# Shaping a nanobody against a Flavobacterium Hpt domain

The target is an Hpt domain-containing protein from Flavobacterium sp., and the sequence may cover just one domain. The binding site is mostly helical, mixing hydrophobic and charged side chains, with an acidic loop alongside.

Target sequence: MAINYNLAKVFALADGDTDFVLKIARIFVEDVPKDLKELEKAIKQKKYEEAFLFAHKIKPSLELFGMLITHDDIILIESWAQLKGKRKEIAATFDSIKIQIGKAIKEIKKDYSIQ

Starting nanobody, 126 residues: EVQLVESGGGLVQPGGSLRLSCAASGRTYDLLQMAWFRQAPGQEREFVAGIIINFGIPLYADSVRGRFTNSRDNSKNTLYLQMNSLRAEDTAVYYCAAAGPYVSVKKIGDDKFDYWGQGTLVTVSS

Co-folded model of the target and the binder:
Amino acid sequence: MAINYNLAKVFALADGDTDFVLKIARIFVEDVPKDLKELEKAIKQKKYEEAFLFAHKIKPSLELFGMLITHDDIILIESWAQLKGKRKEIAATFDSIKIQIGKAIKEIKKDYSIQ
Amino acid sequence: EVQLVESGGGLVQPGGSLRLSCAASGRTYDLLQMAWFRQAPGQEREFVAGIIINFGIPLYADSVRGRFTNSRDNSKNTLYLQMNSLRAEDTAVYYCAAAGPYVSVKKIGDDKFDYWGQGTLVTVSS
Repeated sequence: MAINYNLAKVFALADGDTDFVLKIARIFVEDVPKDLKELEKAIKQKKYEEAFLFAHKIKPSLELFGMLITHDDIILIESWAQLKGKRKEIAATFDSIKIQIGKAIKEIKKDYSIQ
Repeated sequence: EVQLVESGGGLVQPGGSLRLSCAASGRTYDLLQMAWFRQAPGQEREFVAGIIINFGIPLYADSVRGRFTNSRDNSKNTLYLQMNSLRAEDTAVYYCAAAGPYVSVKKIGDDKFDYWGQGTLVTVSS
């Protein structure tokens, strides 16, 4: 079965407390899409400092949830923002991040019965 | 790389309140957890309260649960500790600490934190 996330690090953080794991998962599902929308808005508006901060905020959550490809892509967004790049340079990378996060959230919601 | 500066310590009577602040500067966007520790004379440094930054989840030692409230101002990289119903046994030097990697929520030892402030003295005396 293809899995778009891995909670091993979340379980380690929670020291095996499954209720705490669920709490972290609910917050991830709620907050990451909001941060992603702000990141998208900042990219479209060429607000580089804002784009860096939202990408940086999302980044450790992606690592914690074992989303390694998406984590690598978010690092490219950070670099693009620091170098004040052109939107054309990053559009495909951002679209990939949206797709990967969307897949992971759908699976997390199903696996943990989150609305 | 990261500097932590505590403030707000002082002398207070039992039952009183104090609010501690910890201002973080430097490469603060790499931080994943912050915490308060305290050390009374002749005692080991002990965990008081913490926060998992990205998730906004506060953590408390049993001895302070219900009396202390931990919060963070993300825009200022400042951690606050509101201490209410203070007791003589709360007398200690209070330290702010921060970690790059996540620290387990159940066994929060001082050896897991990378950055430390210089401390602020809280004295609870009648």

Every structure and binding effect described here is predicted by computation, not measured. Numbering is sequential along each chain. Each step makes substitutions in the incumbent, the best nanobody so far, and is compared with it.

## CDR1 beside the target's His56

The first step pairs Asp30Val with Ala99Thr, and the calculation favors it. Asp30 hydrogen-bonds to the target's His56, which valine only grazes. The nanobody's Tyr29 loses its backbone hydrogen bond to that histidine but gains contact with the target's Leu53. Position 99 has no steady contact either way. Neither substitution can be credited alone, and both carry forward.

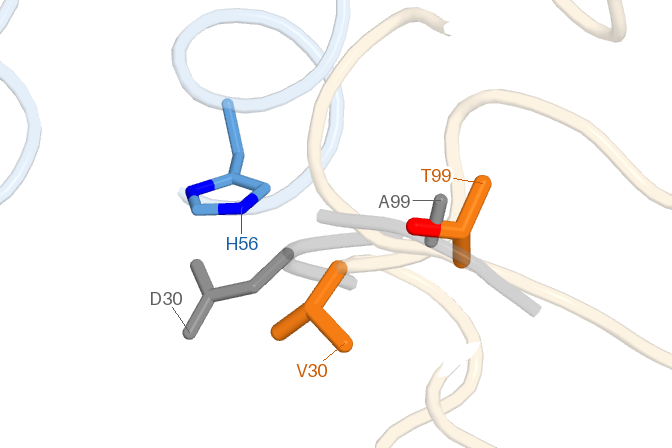
Asp30Val and Ala99Thr, with the target's His56; old side chains are gray, new ones orange and target residues blue. Here and below, any dashes link polar atoms that lie close in one sampled model; the description keeps to bonds found in a majority of the models.

## CDR2 and CDR3 along the helices

Next come Asn54Thr and Ser104Asn, and predicted affinity is far lower. In the incumbent, Asn54 hydrogen-bonds to the backbone of the target's Lys57, while Ser104 brushes the target's Ala12, Leu13 and Asp15. The variant cannot be placed reliably, so its contacts offer no explanation.

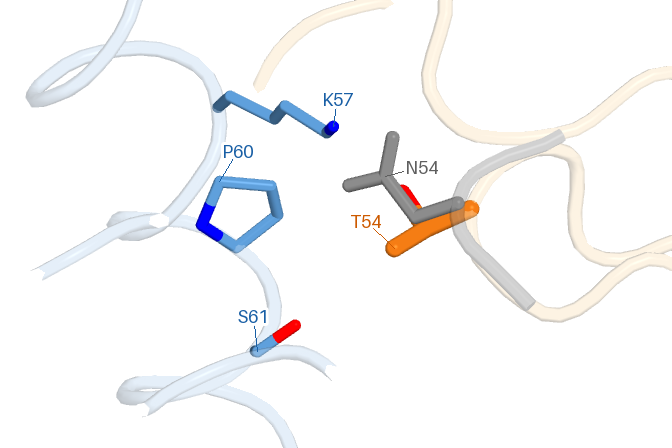
Asn54Thr, with the target's Lys57, Pro60 and Ser61.

Tyr102Phe, on its own, is disfavored by the calculation. Tyrosine lies against the target's Leu13 and Leu64, whereas phenylalanine meets Pro60, Glu63 and Leu64. The nanobody's Val105 loses its backbone hydrogen bond to the target's Leu13, and its Tyr29 loses the target's Phe52 and Leu53. Removing the hydroxyl seems to shift the wider fit.

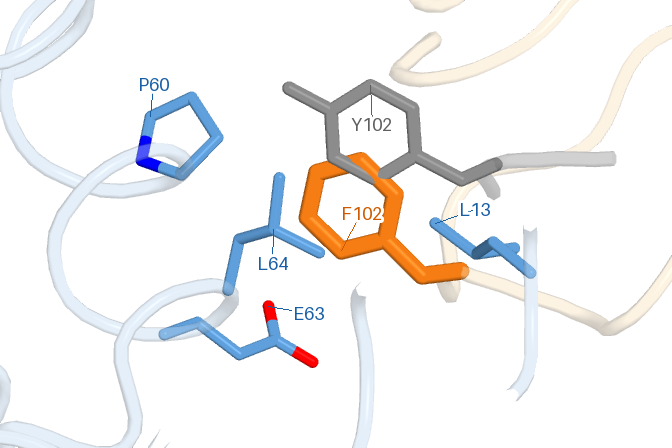
Tyr102Phe, with the target's Leu13, Pro60, Glu63 and Leu64.

With Ile52Val and Ser104Gly, predicted affinity drops steeply. Ile52 rests against the target's Leu13 and Phe20, and Ser104 touches the target only lightly. Valine offers less hydrophobic reach and glycine may loosen CDR3, but no dependable binding geometry emerges to distinguish these explanations.

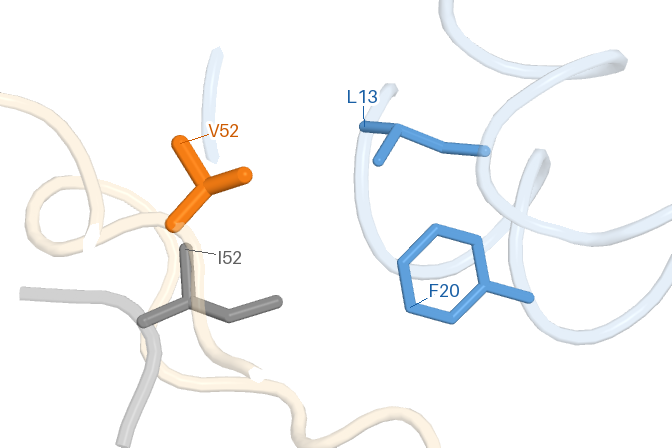
Ile52Val, with the target's Leu13 and Phe20.

Ile57Gln with Val103Asn is strongly disfavored by the calculation, and the variant's position is uncertain. Ile57 covers the target's Phe20, Lys23 and Ile27, a largely nonpolar surface that would poorly satisfy an amide. Val103 only skims the target's Leu13, so position 57 is the likelier cause.

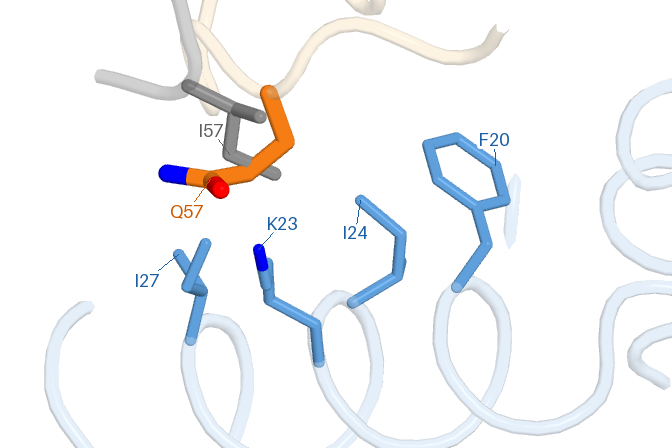
Ile57Gln, with the target's Phe20, Lys23, Ile24 and Ile27.

Ile52Leu alone gives much lower predicted affinity. Leucine keeps the target's Leu13 and Phe20 as neighbors, but other nanobody residues lose partners: Asn54 its hydrogen bond, Phe55 the target's Phe28, and Tyr102 the target's Leu13. In this background, moving a side-chain branch apparently disturbs the surrounding fit.

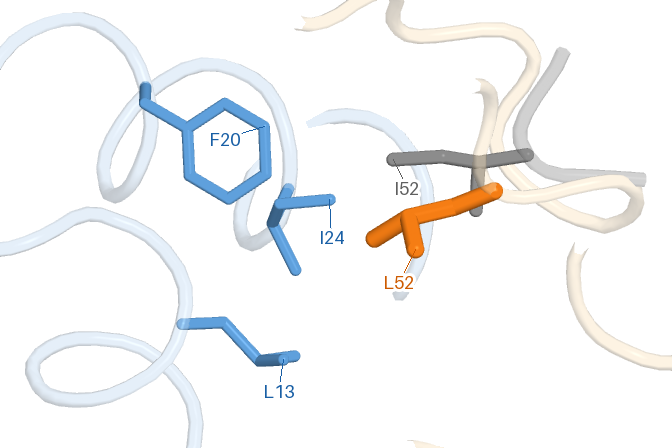
Ile52Leu, with the target's Leu13, Phe20 and Ile24.

## CDR3 at the acidic loop, and the patches around it

Combining Tyr102Phe, Ser104Asn and Gly109Asp raises predicted affinity. Phe102 now keeps the target's Leu13 and Leu64 while adding Pro60. Where serine hardly reached, Asn104 hydrogen-bonds to the target's Asp15 and Ala12 backbone. Position 109 has no steady contact before or after. Tyr102Phe was disfavored alone, so its effect probably depends on its companions. All three join the incumbent.

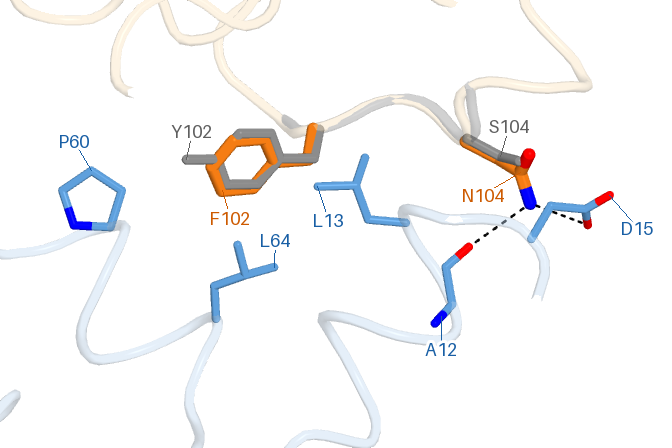
Tyr102Phe and Ser104Asn, with the target's Ala12, Leu13, Asp15, Pro60 and Leu64.

Ile57Gln returns with Lys107Asn, and the calculation heavily disfavors the pair. Glutamine again replaces a hydrophobic contact, while neutral asparagine cannot reproduce Lys107's salt bridge with the target's Asp15. Either could matter, and the modelled complex is too uncertain to tell.

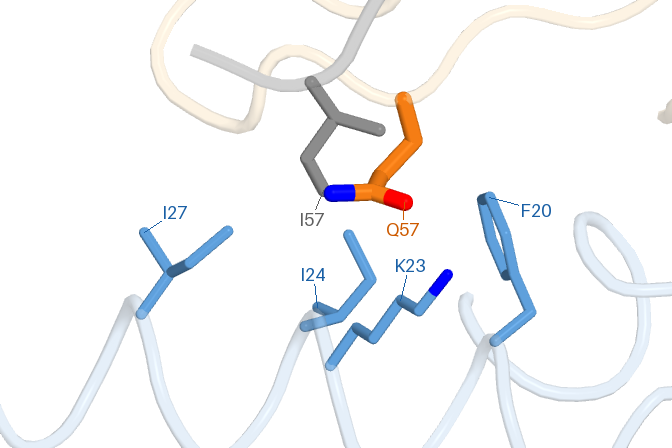
Ile57Gln, with the target's Phe20, Lys23, Ile24 and Ile27.

For Val30Glu with Val105Tyr, predicted affinity is far lower. Glutamate, like valine, scarcely meets the target's His56. Tyr105 keeps the backbone hydrogen bond to the target's Leu13, stays against Ala14 and Phe20, and adds a hydrogen bond to Asp17. It loses valine's packing against Leu13, however, suggesting that a compact side chain fits better.

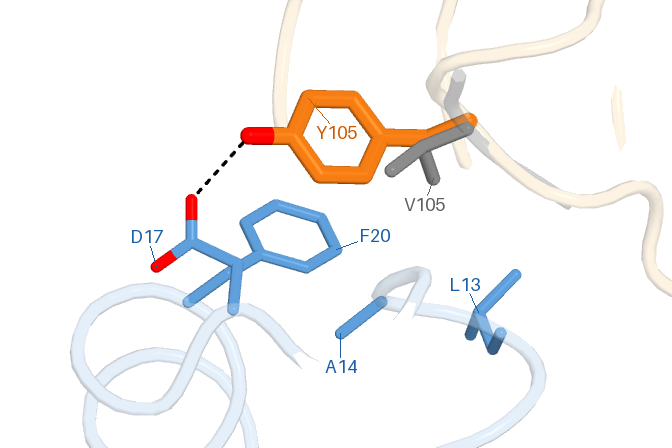
Val105Tyr, with the target's Leu13, Ala14, Asp17 and Phe20.

Tyr29Lys with Phe55Gln sharply lowers predicted affinity and leaves no trustworthy placement. Tyr29 lies against the target's Phe52, Leu53 and His56, and Phe55 nestles among the target's Ile24, Ile27, Phe28, Leu64 and Phe65. Flexible, polar side chains are probably poor replacements for rings on these surfaces.

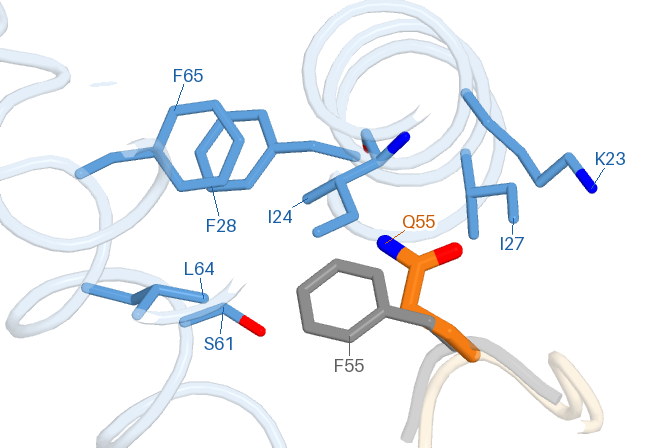
Phe55Gln laid onto the incumbent's pose, with the target's Ile24, Ile27, Phe28, Leu64 and Phe65.

## Around the target's Leu13, Phe20 and Pro60

The calculation strongly disfavors Asn54Asp, Phe102Tyr and Asn104Ser together. Aspartate lacks asparagine's hydrogen-bond donor and loses the link to the target's Lys57 backbone, sitting loosely near Lys57 and Asp31. Tyr102 gives up the target's Pro60, Ser104 loses asparagine's hydrogen bonds, and the nanobody's Lys107 loses its salt bridge.

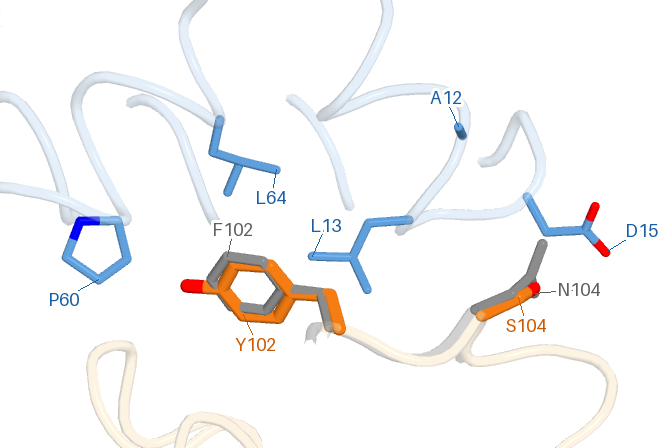
Phe102Tyr and Asn104Ser, with the target's Ala12, Leu13, Asp15, Pro60 and Leu64.

Ile52Leu with Asn54Thr is favored by the calculation, and both are kept. Leucine contacts the target's Phe20 as isoleucine did. Threonine gives up the Lys57 hydrogen bond and merely brushes the target's Ser61, while the nanobody's Phe55 loses the target's Phe28. These contacts do not explain the gain. Both substitutions appeared in disfavored variants earlier, so their pairing or the altered CDR3 may matter.

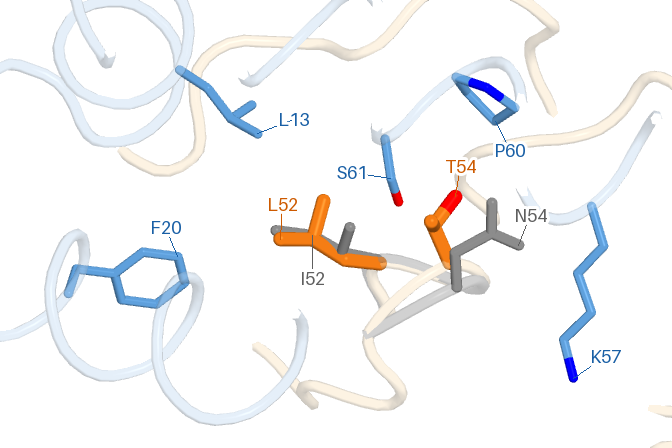
Ile52Leu and Asn54Thr, with the target's Leu13, Phe20, Lys57, Pro60 and Ser61.

Reverting just Phe102Tyr and Asn104Ser makes predicted affinity much lower. Again the ring loses the target's Pro60, the hydrogen bonds to its Ala12 and Asp15 vanish, and the nanobody's Lys107 salt bridge breaks. Because Asp109 stays in place, this supports the Phe102 and Asn104 pair, without separating their contributions.

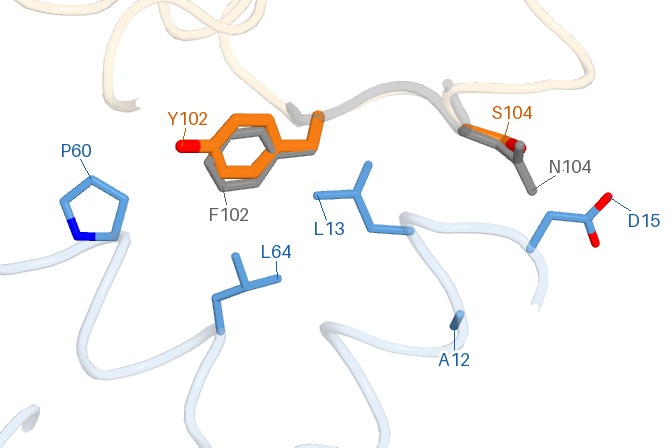
Phe102Tyr and Asn104Ser, with the target's Ala12, Leu13, Asp15, Pro60 and Leu64.

Leu59Pro with Phe102Thr is heavily disfavored by the calculation, which finds no convincing arrangement. Leu59 normally leans against the target's Phe20, and proline could distort the backbone there. Threonine is probably too small to span the target's Leu13, Pro60 and Leu64 as phenylalanine does.

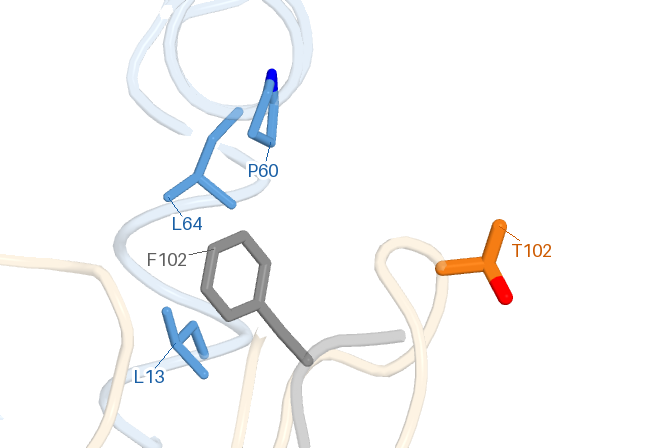
Phe102Thr laid onto the incumbent's pose, with the target's Leu13, Pro60 and Leu64.

## Across the three binding loops

Under Tyr29Arg, Leu52Ile and Leu59Pro, predicted affinity falls a long way. Arginine replaces the ring beside the target's Phe52, Leu53 and His56, while the other substitutions alter residues touching the target's Phe20. With the complex poorly defined, no single cause can be assigned.

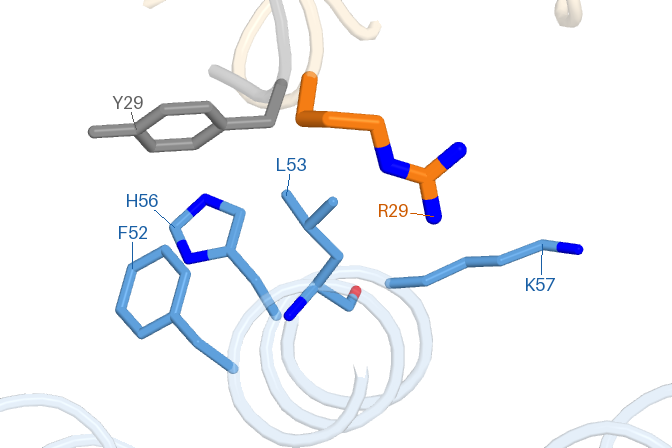
Tyr29Arg laid onto the incumbent's pose, with the target's Phe52, Leu53, His56 and Lys57.

Pro101Ser alone gives higher predicted affinity and enters the incumbent. Neither residue touches the target steadily, so contacts do not account for this. Releasing proline's backbone constraint may help CDR3 position the neighboring Phe102.

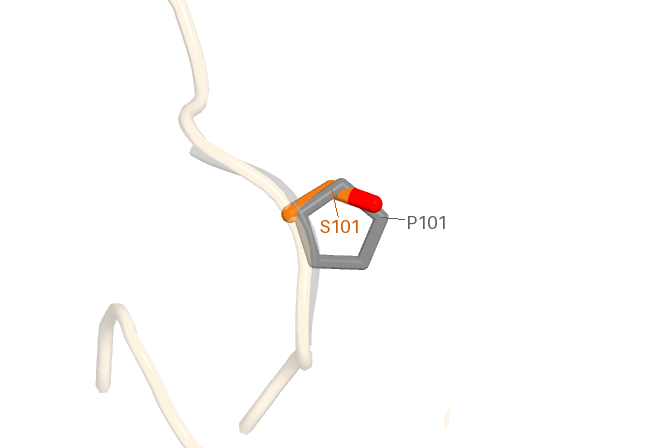
Pro101Ser, with no target residue close enough to be drawn.

Tyr29Ser with Phe55Ile is strongly disfavored by the calculation. Serine stays beside the target's His56 and makes a backbone hydrogen bond to it, but loses Phe52 and Leu53. Isoleucine keeps the target's Ile24 and Ile27 but misses Leu64 and Phe65. The nanobody's Thr54 gains contact with the target's Pro60, apparently too little to offset the missing rings.

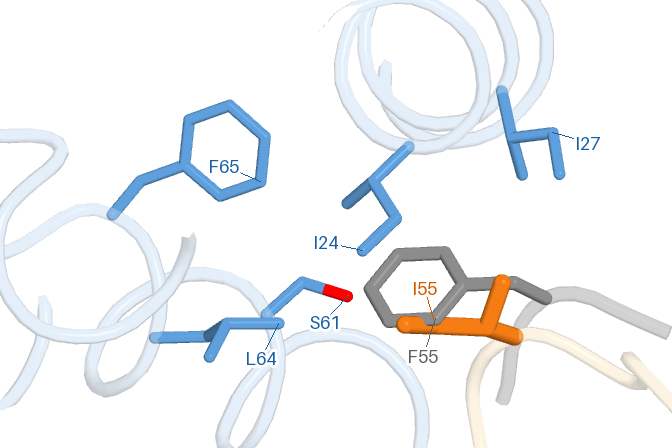
Phe55Ile, with the target's Ile24, Ile27, Ser61, Leu64 and Phe65.

## The whole interface

The best design carries Asp30Val, Ile52Leu, Asn54Thr, Ala99Thr, Pro101Ser, Tyr102Phe, Ser104Asn and Gly109Asp. The calculation favors it strongly over the start and models its interface with confidence.

Final nanobody: EVQLVESGGGLVQPGGSLRLSCAASGRTYVLLQMAWFRQAPGQEREFVAGILITFGIPLYADSVRGRFTNSRDNSKNTLYLQMNSLRAEDTAVYYCAATGSFVNVKKIDDDKFDYWGQGTLVTVSS

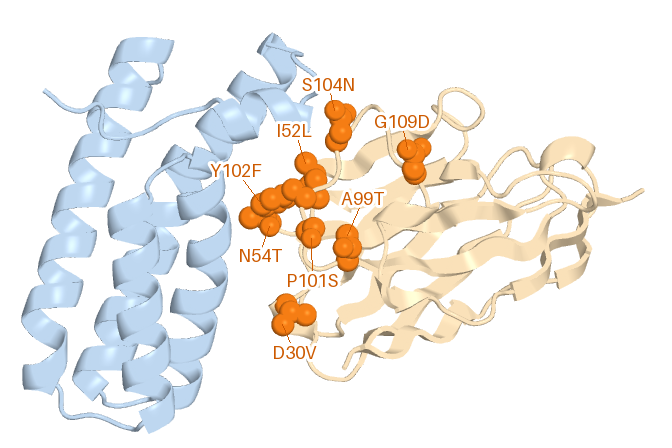
The final complex, with the target pale blue, the nanobody pale orange and side chains that differ from the start as orange spheres.

The predictions favor broad hydrophobic coverage of the helices. Aromatic rings suit nanobody position 29 against the target's Phe52, Leu53 and His56, position 55 against its Ile24, Ile27, Leu64 and Phe65, and position 102 against its Leu13, Pro60 and Leu64. The nanobody's aliphatic Leu52, Ile57, Leu59 and Val105 surround the target's Phe20, with Val105 also bonding backbone to backbone with the target's Leu13.

At the acidic loop, the predictions favor hydrogen-bond donors and positive charge. The nanobody's Asn104 bonds to the target's Ala12 and Asp15, and its Lys106 and Lys107 form salt bridges with the target's Asp17 and Asp15, respectively.

The calculation argues against small or polar replacements for the rings, glutamine at 57, proline at 59, tyrosine at 105 and loss of the charge at 107, though each was tried only alongside other substitutions. It favors keeping Leu52 with Thr54 and Phe102 with Asn104, since Leu52 and Phe102 were each disfavored when introduced alone into an earlier incumbent.